The target is a YlxR family protein from Chloroflexota, or possibly one domain of it. Its binding site is a mostly helical surface mixing charged and nonpolar side chains.

Target sequence: MRGNHVPLRTCVACHTKGAQRDFVRITRRANSEFAAGTSREVGGRGAYLCRQMECFETAIERGSLERSLKGSGTKDSQADLLAWASTEFTSPSGV

Starting design, a 92-residue minibinder: SEEERERYRRRRKRYYELFKRIREILEKKGIGEKLKPVVKILLKNGRGRVGRNSPRLDEIAFEYLIERLKKAGYSEEEIRELEEEYEKIKSQ

In silico complex, binder last:
């Protein structure tokens, strides 16, 4: 319950705060690709999303990644994020 | 207005039927499990937290699907038919 000593991150979709391990880090590469799970040493600005499908859907539909990462991402890379998240996280709808 | 709501419902129903067809194509051809999650995202648009009107997700997911079908060597004629149907729905 005493989580004040861990670095806090904020989901760009739902604005929930939590420990860094609770989020996926998204970066924007030089070729305008959004990429998940990159190390901090890949460099640059990172955006964080909860480990749940709904936050990925919301962020992409509302442009939250583009706003946070200060640039657009290719549609193919955004679809790759959605497909990856769908296989990594079980959606409540389950279909 | 009621007419606008009905138009949106018809468009969502046509999208649903189109993506159901795409799912059937994937199953018939045995094309990878990776493509199915994108179809699931499209089917959720009217039920999920994103809301009823998710045009960016629709476009992204459709383009993703078509590109994967093309890379898997799916028939160009069948892909063109899917693209034409998508454009008809989008222009309603």
């Amino acid at each position: 319950m005493r989580g004040n000593h861990v670095p806090l991150r904020t989901c760009v979709a739902c604005h929930t705060k939590g420990a860094q391990r609770d989020f996926v880090r998204i970066t924007r590469r030089a070729n305008s690709e959004f990429a998940a799970g990159t190390s901090r040493e890949v460099g640059g600005r990172g955006a964080y999303l909860c480990r749940q499908m709904e936050c990925f859907e919301t962020a992409i539909e509302r442009g939250s990644l583009e706003r946070s990462l200060k640039g657009s991402g290719t549609k193919d890379s955004q679809a790759d994020l959605l497909a990856w998240a769908s296989t990594e996280f079980t959606s409540p709808s389950g279909v | 207005s009621e007419e606008e709501r009905e138009r949106y419902r018809r468009r969502r129903k046509r999208y649903y039927e189109l993506f159901k067809r795409i799912r059937e194509i994937l199953e018939k051809k045995g094309i990878g499990e990776k493509l199915k999650p994108v179809v699931k995202i499209l089917l959720k648009n009217g039920r999920g937290r994103v809301g009823r009107n998710s045009p960016r997700l629709d476009e992204i997911a459709f383009e993703y699907l078509i590109e994967r079908l093309k890379k898997a060597g799916y028939s160009e004629e069948e892909i063109r038919e899917l693209e034409e149907e998508y454009e008809k729905i989008k222009s309603q």

All structures and effects here are computed, with designs judged by interface scores rather than by experiment. Each mutant is made from, and compared with, the current lead, initially the starting design. Mutations are always in the binder.

## Mutant 1

Binder Lys34 grazes target Ala83, and Tyr64 rests on target Ala79. What do p.Lys34Val and p.Tyr64Asn do?

Prediction: A large loss, with no reliable pose. Asparagine may be too small to replace the ring's packing, though either mutation could be responsible.

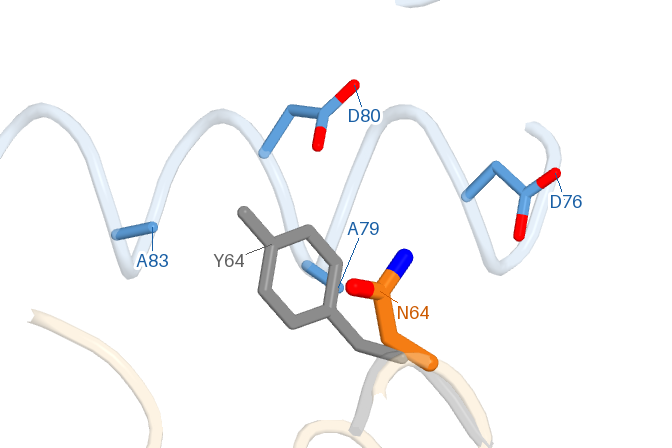
Close-up of p.Tyr64Asn with target Asp76, Ala79, Asp80 and Ala83, showing the old side chain in gray, the new in orange and target residues in blue. Each close-up shows one of several predicted models, with close polar atoms joined by dashes; some don't hold up in repeat predictions, and the text doesn't count them.

## Mutant 2

Binder Arg49 lies against target Glu54. Leu57 packs against target Glu57, Ile60 and Leu82, its backbone hydrogen-bonding to target Glu61. How do p.Arg49Glu and p.Leu57Ile fare?

Prediction: The mutant is inferior by the score, and its placement is uncertain. Glutamate may repel target Glu54, and isoleucine's earlier branch may fit poorly.

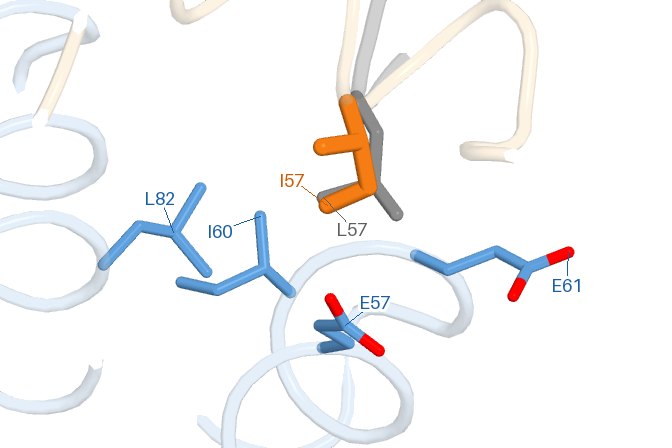
The p.Leu57Ile mutation with target Glu57, Ile60, Glu61 and Leu82.

## Mutant 3

In binder helix 3, Ile60 contacts target Lys75, Gln78 and Ala79, and Tyr64 also covers that alanine. What follows from p.Ile60Asp and p.Tyr64Arg?

Prediction: This mutant is predicted to bind far worse, and no dependable pose emerges. Charged groups probably substitute badly for the packing around target Ala79.

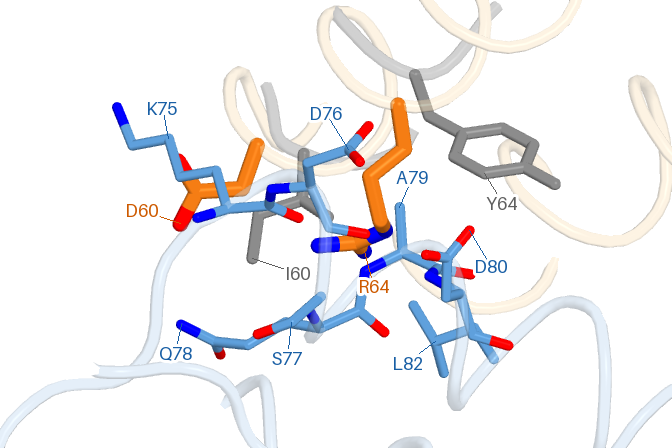
The p.Ile60Asp and p.Tyr64Arg mutant, overlaid on the earlier pose, with target Lys75, Gln78 and Ala79.

## Mutant 4

Neither Lys40 nor Arg47, in binder helix 2, touches the target consistently. What about p.Lys40Arg with p.Arg47Phe?

Prediction: A large loss, leaving the docking unresolved. The contacts do not explain it.

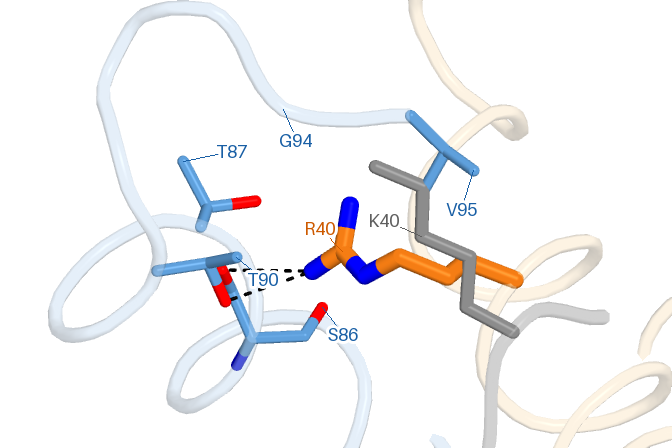
The p.Lys40Arg mutation with target Ser86, Thr87 and Thr90.

## Mutant 5

Binder Pro37 and Val38 both sit on target Ala83, and the proline also meets target Thr87. How do p.Pro37Lys and p.Val38Asn compare?

Prediction: They are far inferior by the score, with no trustworthy pose. Losing proline's compact ring may matter, or asparagine may pack poorly here.

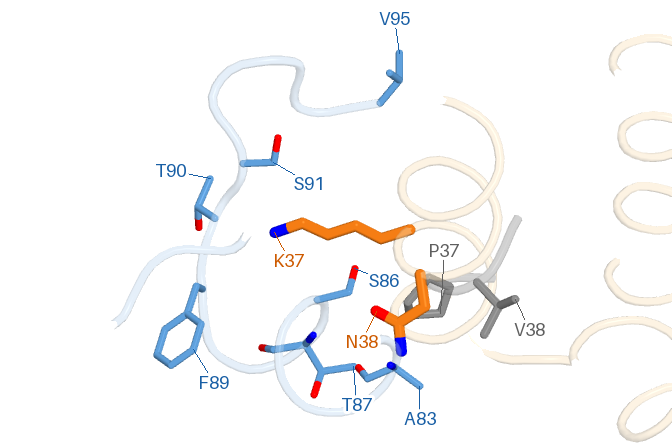
The p.Pro37Lys and p.Val38Asn mutant, overlaid on the earlier pose, with target Ala83, Ser86 and Thr87.

## Mutant 6

In the binder loop before helix 3, Asn53 brushes target Glu61 and Ser54 packs against it. What do p.Asn53Tyr and p.Ser54Arg bring?

Prediction: A gain, making this the current lead. Tyr53 still only brushes target Glu61, while Arg54 keeps the packing and adds a salt bridge to target Glu57. A long, positive side chain plausibly suits this acidic helix, though tyrosine may contribute too.

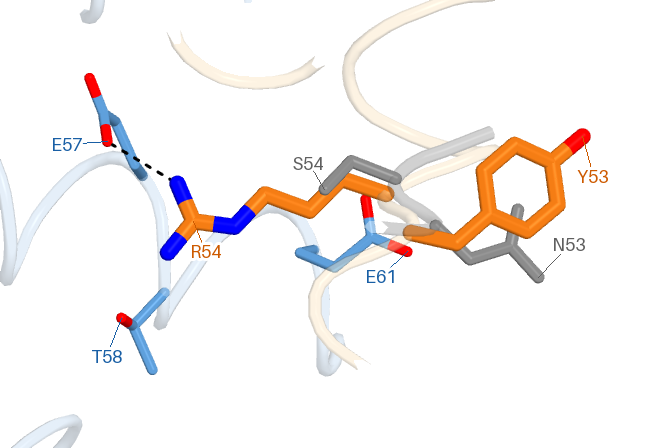
The p.Asn53Tyr and p.Ser54Arg mutations with target Glu57, Thr58 and Glu61.

## Mutant 7

Ala61 and Lys71, in binder helix 3, make no lasting target contact. What happens with p.Ala61Leu and p.Lys71Glu?

Prediction: The mutant is predicted to bind better, and both mutations join the current lead. Leu61 reaches target Ala79 and Leu82, probably filling nonpolar space that alanine left open, while Glu71 stays out of contact. Binder Arg54 adds a salt bridge to target Glu54 and a hydrogen bond to target Thr58. Binder Leu57 loses some packing, and Glu59 its bridge to target Lys75.

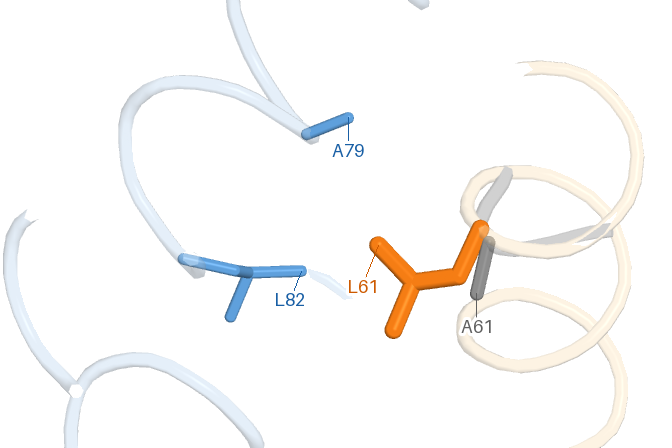
The p.Ala61Leu mutation with target Ala79 and Leu82.

## Mutant 8

Binder Leu57 now packs against target Glu57 and Leu82, and Arg68 pairs with target Asp76. What is the effect of p.Leu57Glu and p.Arg68Phe?

Prediction: A large loss, without a convincing pose. Likely causes are an acid placed among the target's glutamates and the removal of a salt bridge.

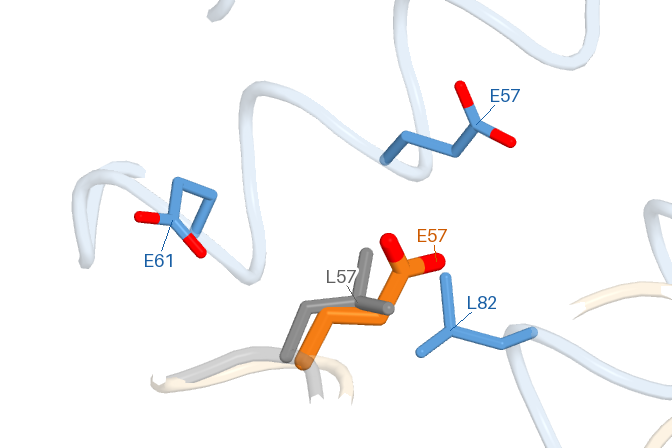
The p.Leu57Glu mutation with target Glu57, Glu61 and Leu82.

## Mutant 9

Binder Ile41 contacts target Met53, Leu82 and Ser86. Tyr64 lies on target Asp76 and Ala79 and hydrogen-bonds to target Asp80. Where do p.Ile41His and p.Tyr64Glu lead?

Prediction: To a large loss and a shifted pose. His41 keeps target Met53 and hydrogen-bonds to target Glu57 but leaves Leu82. Glu64 loses the hydrogen bond and sits near the like-charged target Asp76. Salt bridges elsewhere break too. Repulsion and poorer nonpolar packing probably both count.

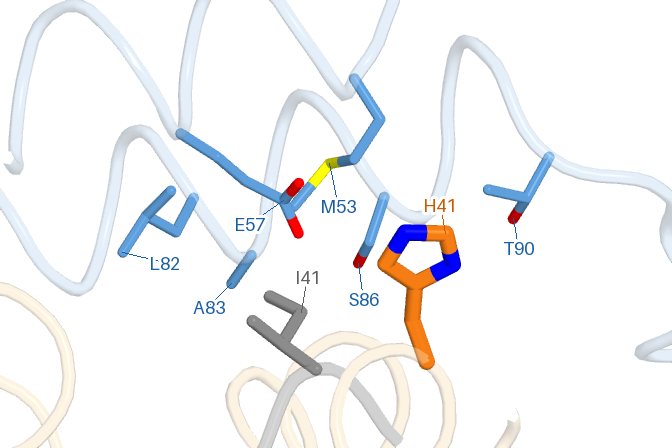
The p.Ile41His mutation with target Met53, Glu57, Leu82 and Ser86.

## Mutant 10

Binder Arg56 bridges to target Glu66, packs on target Glu61 and hydrogen-bonds to the backbone of target Ile60. Leu57 rests on target Glu57 and Leu82. Both use their backbones to bond to target Glu61. How do p.Arg56Asp and p.Leu57Arg perform?

Prediction: The mutant is far inferior by the score and docks differently. Asp56 makes no stable contact, while Arg57 pairs with target Asp76 and Asp80. These new bridges apparently cannot replace the anchoring at target Glu61.

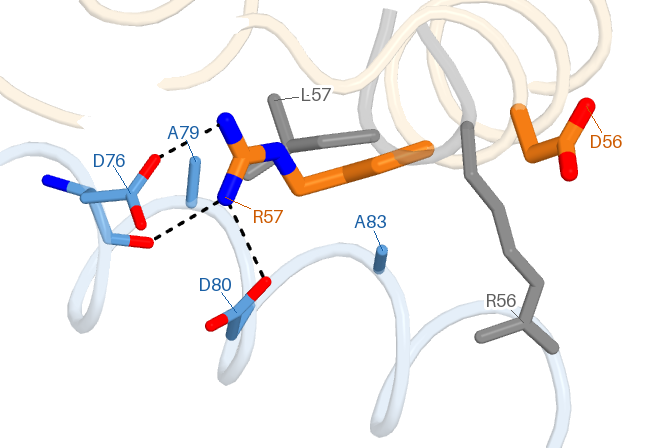
The p.Arg56Asp and p.Leu57Arg mutations, with the old binder overlaid on the new pose, near target Asp76, Ala79, Asp80 and Ala83.

## Mutant 11

Binder Arg52 forms a salt bridge with target Glu54, and Arg56 engages target Ile60, Glu61 and Glu66. What comes of p.Arg52Leu and p.Arg56Ser?

Prediction: The modelled binding is much worse. Leu52 loses contact and Ser56 only skims target Glu61. Binder Arg54 lets go of target Glu54, and Leu57 loses its backbone hydrogen bond. The acidic helix seems to need positive partners.

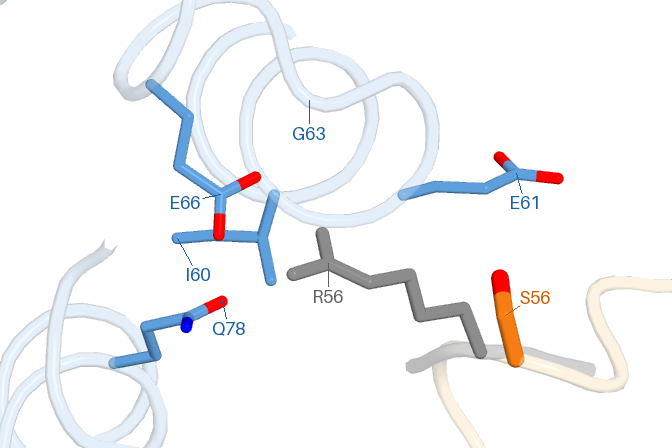
The p.Arg56Ser mutation with target Ile60, Glu61 and Glu66.

## Mutant 12

Binder Pro37 sits on target Ala83 and Thr87, and Leu57 against target Glu57 and Leu82. What do p.Pro37Ser and p.Leu57Tyr change?

Prediction: They bring a large loss. Ser37 falls out of contact. Tyr57 retains target Leu82 and the backbone bond but no longer packs on target Glu57. Binder Ile41 leaves target Met53, and Lys44 and Arg54 each lose a salt bridge. Perhaps serine is too small, or the ring too bulky.

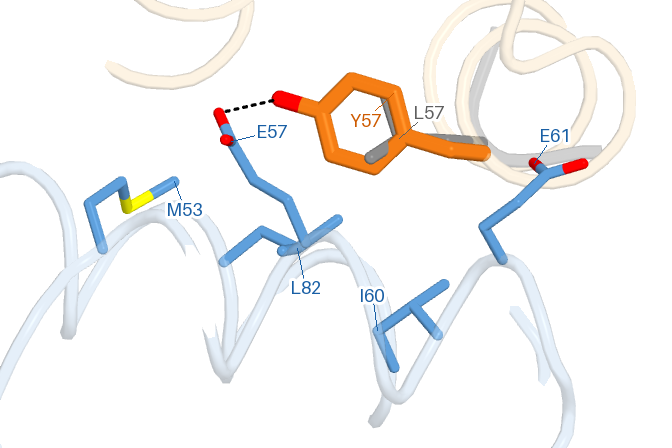
The p.Leu57Tyr mutation with target Met53, Glu57, Glu61 and Leu82.

## Mutant 13

Binder Arg54 engages target Glu54, Glu57, Thr58 and Glu61, while Pro55 just reaches that last glutamate. How do p.Arg54Asn and p.Pro55His fare?

Prediction: This mutant is predicted to bind worse. Asn54 merely grazes target Glu61, His55 has no regular contact, and binder Arg52 loses its salt bridge. Asparagine presumably lacks the necessary reach and charge.

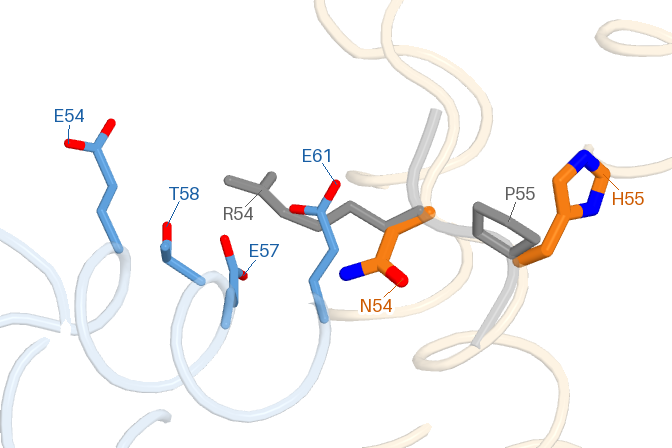
The p.Arg54Asn and p.Pro55His mutations with target Glu54, Glu57, Thr58 and Glu61.

## Mutant 14

Binder Arg54 pairs with target Glu54 and Glu57, whereas Lys90, in helix 4, has no steady partner. What about p.Arg54Gly with p.Lys90Leu?

Prediction: A large loss. Gly54 offers only a backbone hydrogen bond to target Glu61, and Leu90 makes no lasting contact. Binder Glu59 regains its bridge to target Lys75, but the missing arginine probably outweighs it.

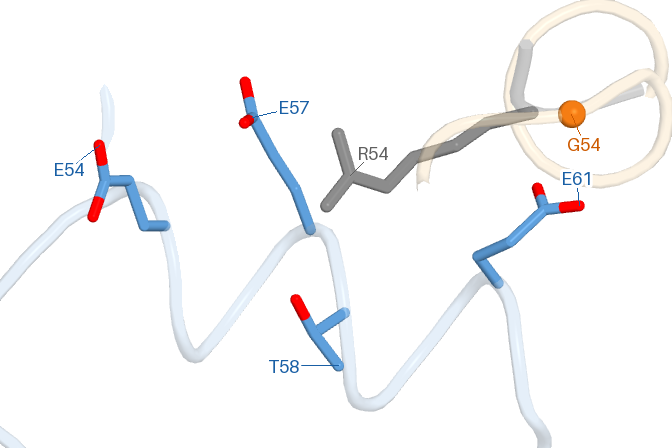
The p.Arg54Gly mutation with target Glu54, Glu57, Thr58 and Glu61.

## Mutant 15

Binder Arg56 and Arg68 form salt bridges with target Glu66 and Asp76, respectively. What follows from p.Arg56Met and p.Arg68Asn?

Prediction: The result is inferior by the score. Met56 preserves the packing and backbone bond at target Glu61 but loses target Ile60 and Glu66, and Asn68 disengages. A long side chain seems to do only part of arginine's job without the charge.

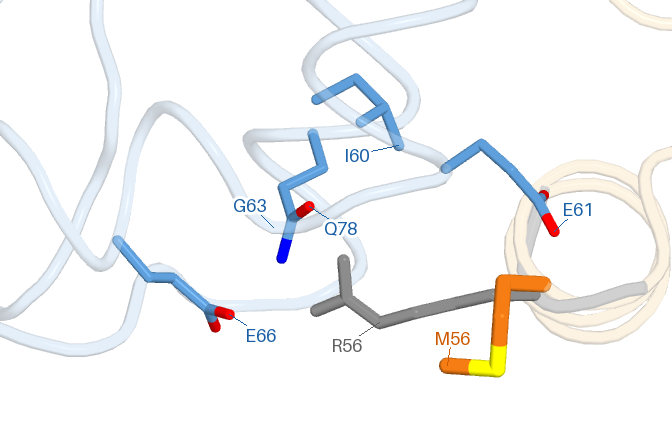
The p.Arg56Met mutation with target Ile60, Glu61 and Glu66.

## Mutant 16

Arg23, in binder helix 1, has no consistent target contact, and Val38 now only skims target Ala83. What do p.Arg23Glu and p.Val38Gln do?

Prediction: They give a gain and are carried into the current lead. Gln38 packs against target Ala83, Glu23 remains out of contact, and binder Ile41 slips off target Ser86. Glutamine's length may help, but these small contact changes explain little.

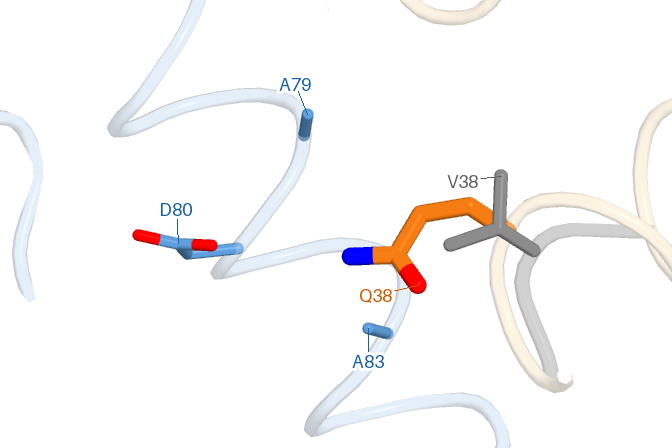
The p.Val38Gln mutation with target Ala79, Asp80 and Ala83.

## Mutant 17

Binder Arg54 bridges to target Glu54 and Glu57, while Glu63 packs and pairs with target Lys75. How do p.Arg54Asn and p.Glu63Asp compare?

Prediction: The mutant is expected to bind far worse, with no settled pose. Position 54 again lacks its charge, and the shorter aspartate may struggle to reach the lysine.

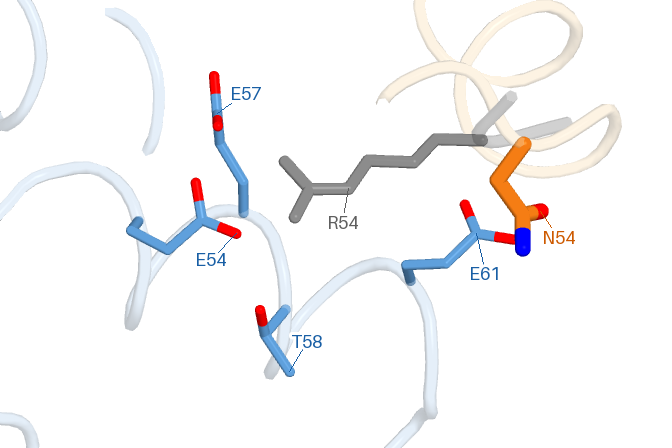
The p.Arg54Asn mutation, overlaid on the earlier pose, with target Glu54, Glu57, Thr58 and Glu61.

## Mutant 18

Binder Arg56 holds target Ile60, Glu61 and Glu66, and Glu59 has no persistent contact. What is the effect of p.Arg56Glu and p.Glu59Pro?

Prediction: A large loss, and the binder cannot be placed reliably. Glutamate likely repels the target's acids, and proline may distort binder helix 3.

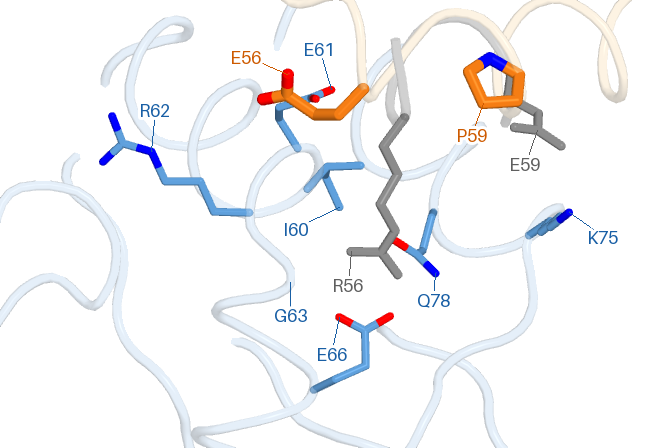
The p.Arg56Glu and p.Glu59Pro mutant, overlaid on the earlier pose, with target Ile60, Glu61, Glu66 and Lys75.

## What this target wants

The best design is mutant 16, which carries p.Arg23Glu, p.Val38Gln, p.Asn53Tyr, p.Ser54Arg, p.Ala61Leu and p.Lys71Glu. It is far superior to the start by the score, and its interface is modelled with confidence.

Final sequence: SEEERERYRRRRKRYYELFKRIEEILEKKGIGEKLKPQVKILLKNGRGRVGRYRPRLDEILFEYLIERLKEAGYSEEEIRELEEEYEKIKSQ

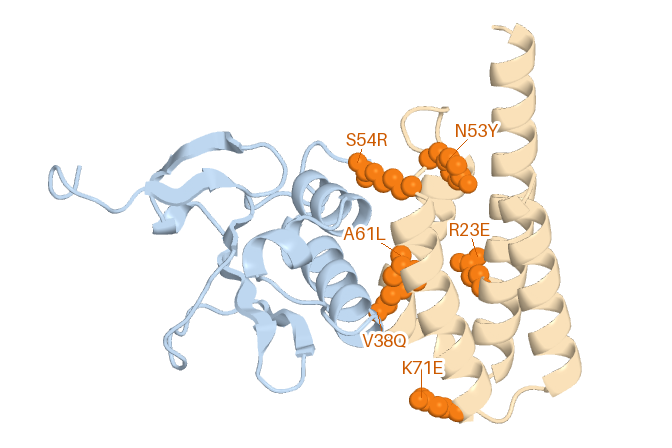
The final complex, with the target in pale blue, the binder in pale orange and side chains that differ from the start as orange spheres.

Because mutations came in pairs, individual credit remains an inference. The predictions favor long, positive side chains facing the target's acids: binder Arg54 and Arg56 above all, supported by Lys44, Arg52 and Arg68. Binder Glu63 supplies the opposite charge for target Lys75.

They also favor aliphatic side chains at binder Ile41, Leu57, Ile60 and Leu61, covering target Met53, Ala79 and Leu82. Binder Tyr64 adds a ring for packing and a hydrogen bond to target Asp80, while Pro37 and Gln38 cover target Ala83.

The changes to avoid, by these predictions, are shortening or neutralizing the interface arginines, putting acids opposite the target's acids, replacing the central nonpolar residues with polar ones, and reshaping binder Leu57.